# An antibody Fv against cytochrome b562

The target was cytochrome b562 from Alteromonadales.

Target sequence: MKKLQTLITTAFALGLSMSVLNLATADEKYNHFPSLAAPDLKTALCNLSQYNSKLSDITSKNELSTEDMLKVHELTYTLENALIQLTKDLETMAVELEKVHKASERLDQQTIKTSGEKYASAMQQVFAQTKCN

Starting Fv, with VH and VL each numbered sequentially: VH: EVQLQESGPSLVKPSQTLSLTCSVTGDSAMFGYWSWIRKFPGNKLEYMGYINVFGGTYYHPSLKSRISITRDTSKNQHYLQLSSVTTEDTATYYCANDRLRYWGEGTLVTVSA VL: DIVLTQSPATLSVTPGDSVSLSCRASQSISTYLHWYQQKSHESPRLLIKYADILQSGIPSRFSGSGSGTDFTLSINSVETEDFGMYFCQQSLESPWTFGGGTKLEIK

Structure prediction before any mutation:
């Protein structure tokens, strides 16, 4: 009768005491919040925006059910993926900015332009309202 | 700290169903994807599939017709069933938590007439 | 399926040598590449996740690098406990796949 009623009959075949059941199509029916990869900065920012909204919908409740807390657990996989990617991108921006700083000390116009453009382009994504599909 | 232990028969006959149990001890925060992986002779590793906290599953496409992963959250156990086994299913079977940080000790299952 | 090709298949070294192990993906996997060590009669042990994040309890002589299709695990000054198998694994797309492994052995 519980929503986690998966494959109790299978557990009985194994001689184990079981309390959960499973249902038909596995991948999408049972993933309440699918875990999303974030392979680039744009995807990371979009996933953060979307999934932070889902998290806020739950955390704003006066009380959280067990199901709510399990939903939060599943959400955090996508949020963690996005935060890891964002952290790596911020580290790259810091490297490019340091290149600009060092290039300005030696009056290297070309490096200032190229690394400066890399830094500015990435930073613009961080602060812009990114269009997400 | 988390500890995982596989259990089940070490010898299975062709055409039978291989059934394994993964028992998890330690922190009660074993929510997430609970995975099965096997290592064939010759050191080839195959990710077989997972079950998540809501009972949702993913199965490797080559196994989808034969595999079932289930769980009992009240016992901190999850289960692998692989039907219609052949000698090609001989492998060491591991359970692991999500993102494969913690692995069980592994259990060798031999499929032989 | 994303194929991970590890090279070399076997690497024979003397303790104290520094080594690099290669993993190449058949298509871009961003930084979704993880490294495992497996010694004889032991379970795999996660060393590095997401290409370059060293796991707690893993010695600092291990490091990882790469993104896209080419990844490297480096061991600075190999110690005797480091001999064994090393596997890479990708988690960008299902099915998750492993490389064929590199055996690190004593010369």
């Amino acid at each position: 009768m519980k929503k986690l009623q998966t494959l109790i009959t299978t557990a009985f075949a194994l001689g184990l005491s079981m309390s959960v059941l499973n249902l038909a199509t596995a991948d999408e029916k049972y993933n309440h919040f699918p875990s999303l990869a974030a392979p680039d900065l744009k995807t990371a920012l979009c996933n953060l925006s979307q999934y932070n909204s889902k998290l806020s919908d739950i955390t704003s409740k006066n009380e959280l059910s067990t199901e709510d807390m399990l939903k939060v657990h599943e959400l955090t996989y996508t949020l963690e993926n996005a935060l890891i990617q964002l952290t790596k991108d911020l580290e790259t921006m810091a490297v490019e900015l340091e290149k600009v700083h060092k290039a300005s000390e030696r009056l290297d116009q070309q490096t200032i332009k190229t690394s400066g453009e890399k830094y500015a382009s990435a930073m613009q994504q961080v602060f812009a309202q990114t269009k997400c599909n | 700290e988390v500890q995982l232990q596989e259990s089940g028969p070490s010898l299975v006959k062709p055409s039978q169903t291989l059934s394994l149990t993964c028992s998890v001890t330690g922190d009660s925060a074993m929510f997430g994807y609970w995975s099965w992986i096997r290592k064939f002779p010759g050191n080839k590793l195959e990710y077989m599939g997972y079950i998540n906290v809501f009972g949702g599953t993913y199965y490797h496409p080559s196994l989808k017709s034969r595999i079932s992963i289930t769980r009992d959250t009240s016992k901190n156990q999850h289960y692998l069933q692989l039907s219609s086994v052949t000698t090609e299913d001989t492998a060491t079977y591991y359970c692991a938590n999500d993102r494969l940080r913690y692995w069980g000790e592994g259990t060798l299952v031999t499929v032989s007439a | 399926d994303i194929v991970l090709t590890q090279s070399p298949a076997t690497l024979s070294v003397t303790p104290g040598d520094s080594v690099s192990l290669s993993c190449r993906a058949s298509q871009s996997i961003s930084t979704y590449l993880h490294w495992y060590q497996q010694k004889s009669h032991e379970s795999p042990r996660l060393l590095i996740k997401y290409a370059d994040i060293l796991q707690s309890g893993i010695p600092s002589r291990f490091s990882g690098s790469g993104s896209g299709t080419d990844f490297t695990l480096s061991i600075n000054s190999v110690e005797t406990e480091d001999f064994g198998m090393y596997f890479c694994q990708q988690s960008l797309e299902s099915p998750w796949t492993f490389g064929g492994g590199t055996k690190l052995e004593i010369k």

All structures and binding effects described here were computed from modelled interfaces, and none was measured.

## CDR-H2 and CDR-H3 at the target's helices

The first step changed VH phenylalanine 54 to tryptophan, glycine 56 to methionine and tyrosine 59 to histidine, along with VL serine 30 to histidine, and was predicted to be very harmful. VH Phe54 had rested against the target's Leu70, Lys71 and Glu74, and VL Ser30 had hydrogen-bonded to the backbone of target Pro39. The variant could not be placed reliably. Larger side chains may have crowded these sites, but no single mutation could be blamed.

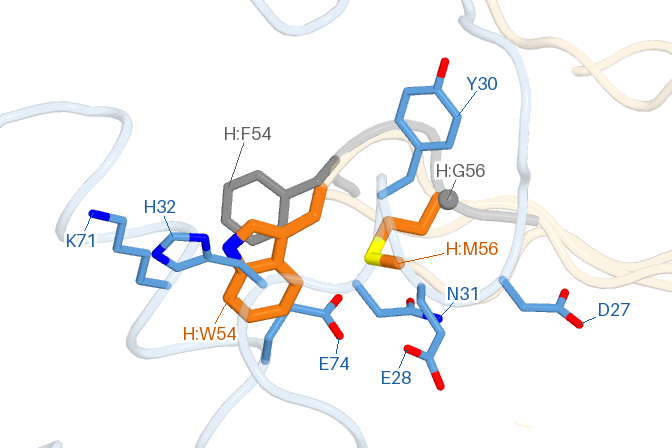
VH Phe54 to tryptophan and Gly56 to methionine, overlaid on the earlier pose near target Tyr30, Lys71 and Glu74, with old side chains gray, new ones orange and target residues blue. Only one of the repeated predictions is pictured each time, with dashes for its possible hydrogen bonds; the description keeps to bonds found in a majority of the models.

Changing VH phenylalanine 54 to tyrosine and arginine 99 to tyrosine was also predicted to be very harmful, and left the binding mode uncertain. Arg99 had formed a salt bridge with target Glu80 and hydrogen bonds to Asn81 and the Tyr77 backbone. Tyrosine cannot supply that positive charge, although the hydroxyl added at VH 54 may also have mattered.

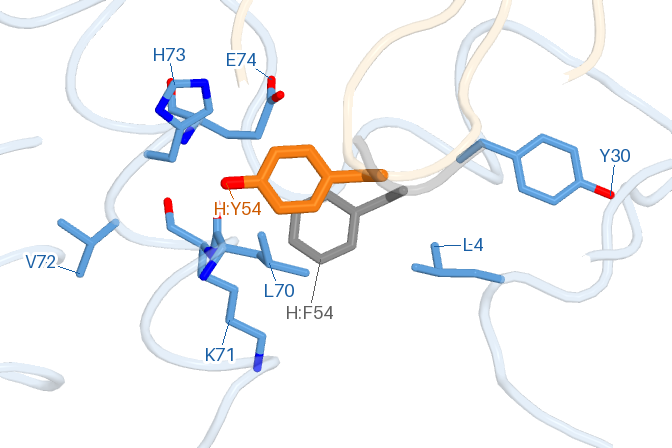
VH Phe54 to tyrosine, overlaid on the earlier pose beside target Leu70, Lys71 and Glu74.

## CDR-L1 and the accompanying VH positions

The next step combined VH asparagine 52 to aspartate and arginine 101 to tyrosine with VL threonine 31 to phenylalanine and glutamine 55 to glutamate. It was predicted to be harmful. VL Phe31 extended the old contact with target Lys88 to Ile84 and Gln85, and VH Asp52 hydrogen-bonded to target His32. However, Asp52 also brought a negative charge close to target Glu74, and VH Arg99 lost its hydrogen bonds as the pose moved. These costs plausibly outweighed the gains, and the starting design was retained.

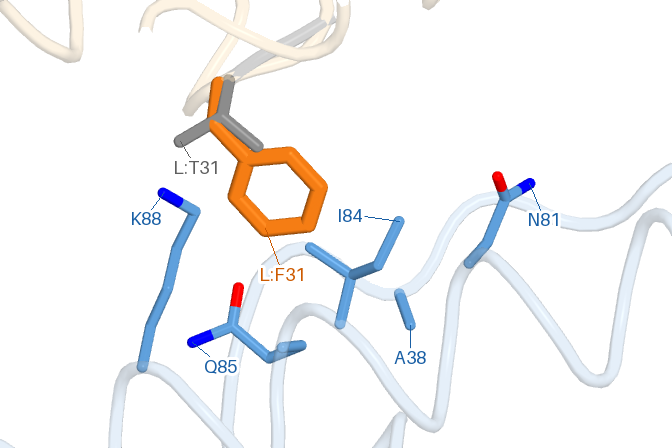
VL Thr31 to phenylalanine near target Ile84, Gln85 and Lys88, with the old binder overlaid on the new pose.

VH glycine 56 to glutamate, paired with VL threonine 31 to serine, was predicted to be helpful and gave the best design so far. Glu56 had no stable partner, and Ser31 simply kept the contact with target Lys88. The benefit may have come from the accompanying shift, in which VH Met30 reached target Leu70, VL Ser30 hydrogen-bonded to target Gln85, and VL Tyr32 bonded to the target's Asn81 backbone.

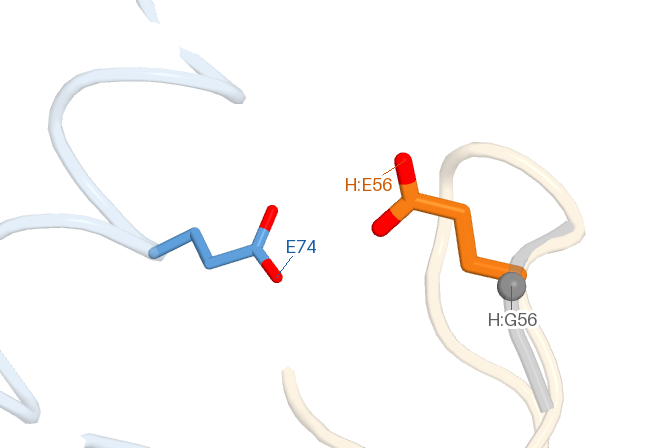
VH Gly56 to glutamate and target Glu74, with the old binder overlaid on the new pose.

On that background, VH tyrosine 33 to methionine, valine 53 to serine and aspartate 98 to glutamate, together with VL tyrosine 32 to phenylalanine, were predicted to be helpful, and all were carried forward. VH Glu98 kept the hydrogen bond to target Tyr77 and added one to His73, probably through its longer reach. VH Ser53 stayed against target Leu70. Both replaced tyrosines gave up hydrogen bonds to the target backbone, leaving VH Met33 against Pro34 and VL Phe32 against Ala38 and Asn81.

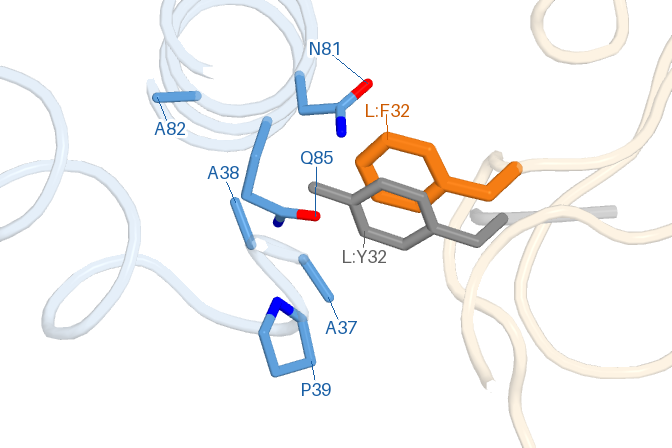
VL Tyr32 to phenylalanine among target Ala37, Ala38 and Asn81.

The following step took VH methionine 30 to leucine and tyrosine 58 to glycine, and VL serine 31 to phenylalanine and tryptophan 96 to phenylalanine; the prediction was that it would be harmful. VL Phe31 added contact with target Gln85, but VH 58 and VL 96 no longer touched target Phe33, and neither did VH Tyr47 or Tyr50. New hydrogen bonds from VH Ser53 and Glu56 apparently did not compensate for uncovering that ring.

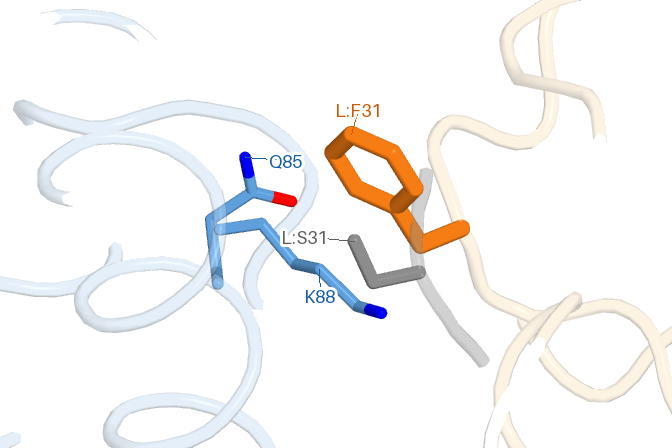
VL Ser31 to phenylalanine beside target Gln85 and Lys88.

Reverting VH methionine 33 to tyrosine and VL phenylalanine 32 to tyrosine was predicted to be harmful. The tyrosines recovered their backbone hydrogen bonds to target Pro34 and Ala38, but the pose shifted, separating VH Glu98 from target His73 and VL Tyr50 from target Glu80. Methionine and phenylalanine were thus favored as a pair, perhaps because they allowed a better seating on the helix.

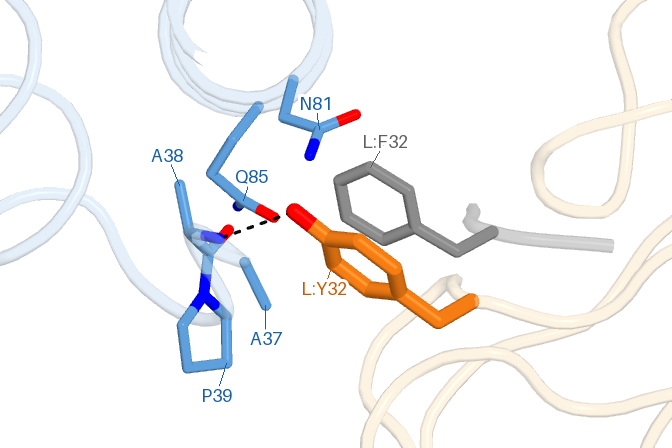
VL Phe32 to tyrosine near target Ala37, Ala38 and Asn81.

## Aromatic residues of CDR-H2 and CDR-L2

A very harmful effect was predicted when VH phenylalanine 54 to leucine and arginine 99 to lysine were combined with VL phenylalanine 32 to glycine and aspartate 52 to tyrosine. No dependable complex emerged. The step removed two rings from the interface and the acid that had paired with target Lys88. Lysine kept the charge at VH 99 but lacks arginine's broad hydrogen-bonding group. Any of these losses could have contributed.

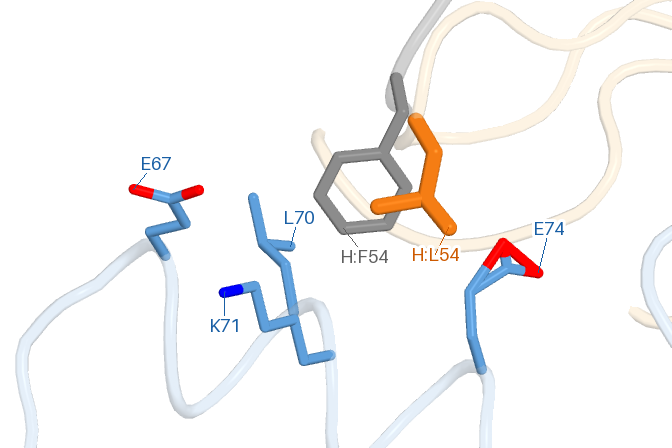
VH Phe54 to leucine, overlaid on the earlier pose near target Glu67, Leu70, Lys71 and Glu74.

VH alanine 29 to aspartate with phenylalanine 54 to histidine was likewise predicted to be very harmful, with no trustworthy placement. Ala29 had made no lasting contact, so suspicion fell on position 54. Larger, smaller and more polar replacements had all appeared in poorly scoring variants, suggesting that phenylalanine suited the surface formed by target Leu70 and the aliphatic parts of Lys71 and Glu74. None was tested alone.

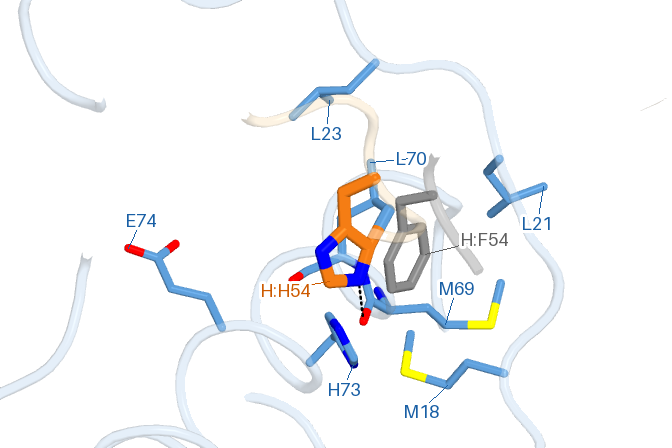
VH Phe54 to histidine, with target Leu70, His73 and Glu74 among the residues drawn.

The next step changed VH tyrosine 50 to serine and tyrosine 58 to serine, plus VL tyrosine 50 to asparagine and leucine 92 to isoleucine, and was predicted to be very harmful. Both VH tyrosines had lain against target Phe33, and VL Leu92 against target Pro39. VL Tyr50 had hydrogen-bonded to target Glu80 and Asn81 while covering Ile84. The shorter replacements probably could not span these distances, and the pose was unresolved.

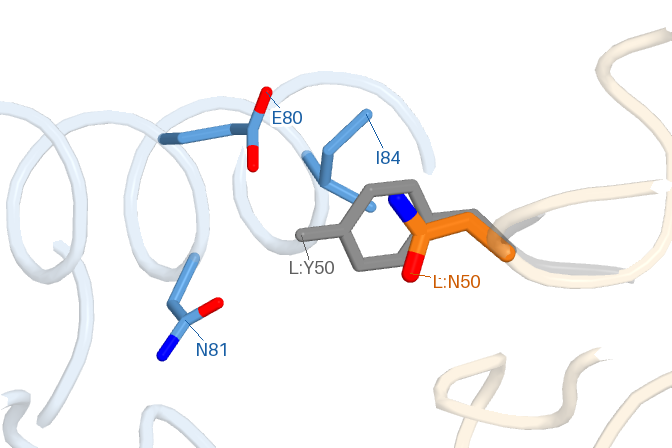
VL Tyr50 to asparagine, overlaid on the earlier pose beside target Glu80, Asn81 and Ile84.

## VH between the target's Asn31 loop and Tyr77

VH asparagine 52 to aspartate and glutamate 98 to aspartate, with VL aspartate 52 to asparagine, were predicted to be harmful. VH Asp52 again sat near the like charge of target Glu74. The shorter VH Asp98 held target Tyr77 but lost His73, and neutral VL Asn52 lost the salt bridge to target Lys88. Each offered a plausible cost.

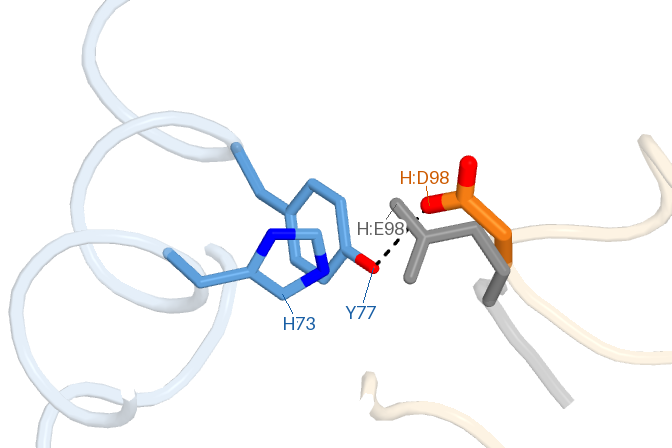
VH Glu98 to aspartate beside target His73 and Tyr77.

Harm was also predicted for VH tyrosine 50 to histidine and glutamate 98 to histidine, with VL serine 94 to glycine. VH His50 still lay against target Phe33 and Pro34 but lost the hydrogen bond to the His32 backbone. VH His98 only grazed target His73 and Tyr77, and VL Gly94 retained little contact with target Phe33. The result was consistent with a preference for a long, flexible acceptor at VH 98.

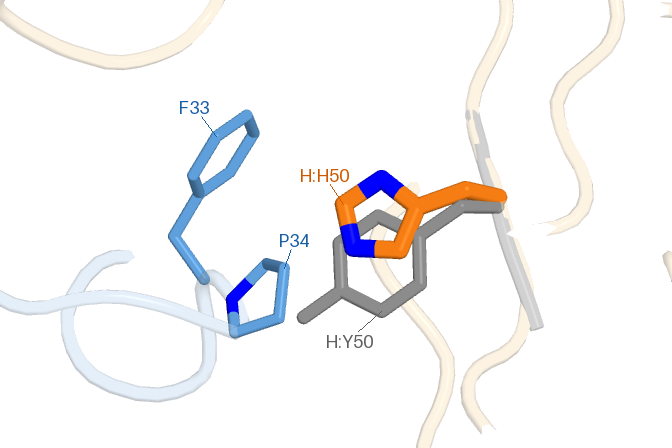
VH Tyr50 to histidine near target Phe33 and Pro34, with the old binder overlaid on the new pose.

Changing VH methionine 30 to phenylalanine, glycine 55 to arginine and tyrosine 58 to glutamate was predicted to be helpful, and this became the best design so far. Neither Phe30 nor Arg55 engaged the target consistently. Glu58 exchanged the contact with target Phe33 for a hydrogen bond to Asn31, which VH Tyr50 and Asn52 also bonded in the shifted pose, while the VH Ser53 backbone bonded to target Glu74. Releasing Phe33 therefore seemed tolerable when a polar network took its place, although the mutations were not separated.

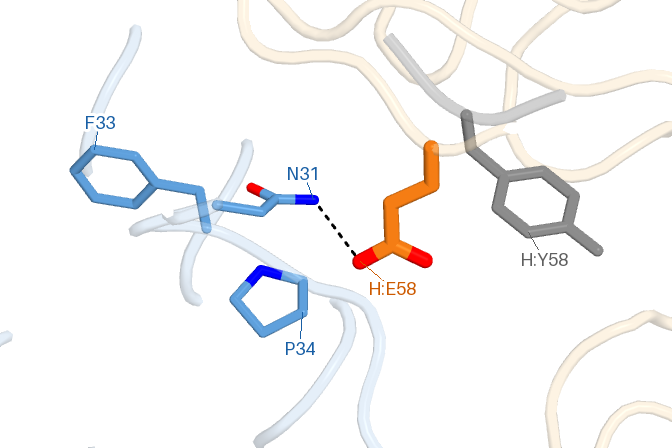
VH Tyr58 to glutamate near target Asn31, Phe33 and Pro34.

## VL around the target's Pro39 and Ile84

VL serine 30 to aspartate with tyrosine 50 to asparagine was predicted to be very harmful and yielded no credible pose. Ser30 had fitted against target Pro39 and hydrogen-bonded to Gln85, and an acid there may have been repelled by nearby target Asp40. Asparagine at VL 50 again removed the ring that had spanned target Glu80, Asn81 and Ile84.

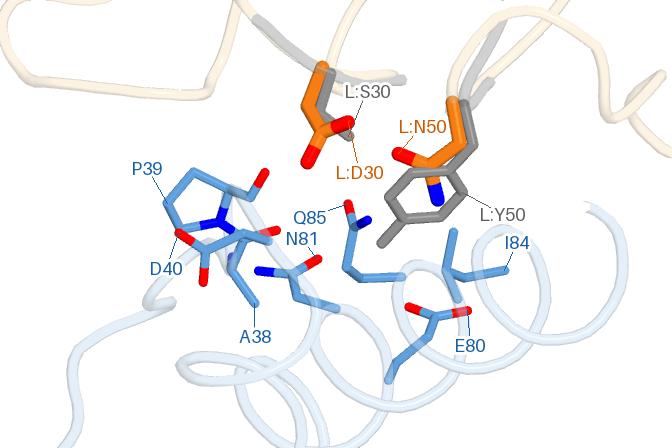
VL Tyr50 to asparagine and Ser30 to aspartate, overlaid on the earlier pose near target Pro39, Asp40, Glu80 and Ile84.

Another step joined VH tyrosine 50 to arginine and glutamate 58 to aspartate with VL serine 30 to glutamate and isoleucine 53 to glycine, and it too was predicted to be very harmful. Both VH mutations altered partners of target Asn31, VL 30 again became acidic, and VL Ile53 had only brushed target Ile84. Without a reliable complex, the cause remained open.

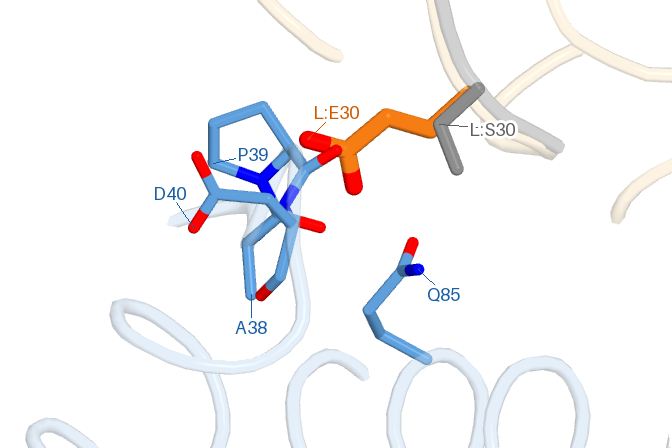
VL Ser30 to glutamate, overlaid on the earlier pose near target Pro39, Asp40 and Gln85.

## The interface as a whole

The best design overall carried VH Phe30, Met33, Ser53, Arg55, Glu56, Glu58 and Glu98, with VL Ser31 and Phe32. It was predicted to bind far better than the starting design, through a confidently modelled interface.

Its sequence was: VH: EVQLQESGPSLVKPSQTLSLTCSVTGDSAFFGMWSWIRKFPGNKLEYMGYINSFRETEYHPSLKSRISITRDTSKNQHYLQLSSVTTEDTATYYCANERLRYWGEGTLVTVSA VL: DIVLTQSPATLSVTPGDSVSLSCRASQSISSFLHWYQQKSHESPRLLIKYADILQSGIPSRFSGSGSGTDFTLSINSVETEDFGMYFCQQSLESPWTFGGGTKLEIK

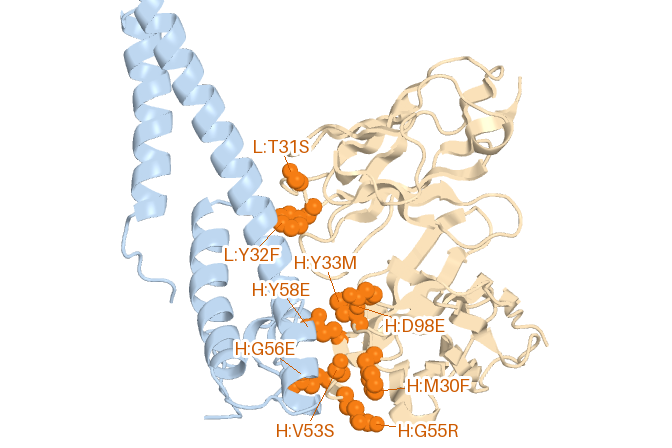
The final complex, with the target pale blue, the binder pale orange and side chains that differ from the start as orange spheres.

Along the target's helices, the predictions favored VH Phe54 against Leu70, Lys71 and Glu74, and VH Glu98 reaching both His73 and Tyr77. They favored complementary charges, with VH Arg99 and VL Lys49 at target Glu80 and VL Asp52 at target Lys88, as well as VL Tyr50 across target Glu80, Asn81 and Ile84. The target's loop was best met by hydrogen bonds from VH Tyr50, Asn52 and Glu58 to Asn31 and from VH Glu56 to His32, and by nonpolar VL Phe32 and Leu92 over Ala37 to Pro39. Small serines suited VL 30 and 31.

Although mutations were always tested in groups, the predictions argued against replacing VH Phe54, VH Arg99 or either Tyr50, and against changing VH Glu98 to aspartate or histidine. They also disfavored an acid at VH 52, acidic or bulky residues at VL 30, phenylalanine at VL 31, and restoring tyrosine at both VH 33 and VL 32.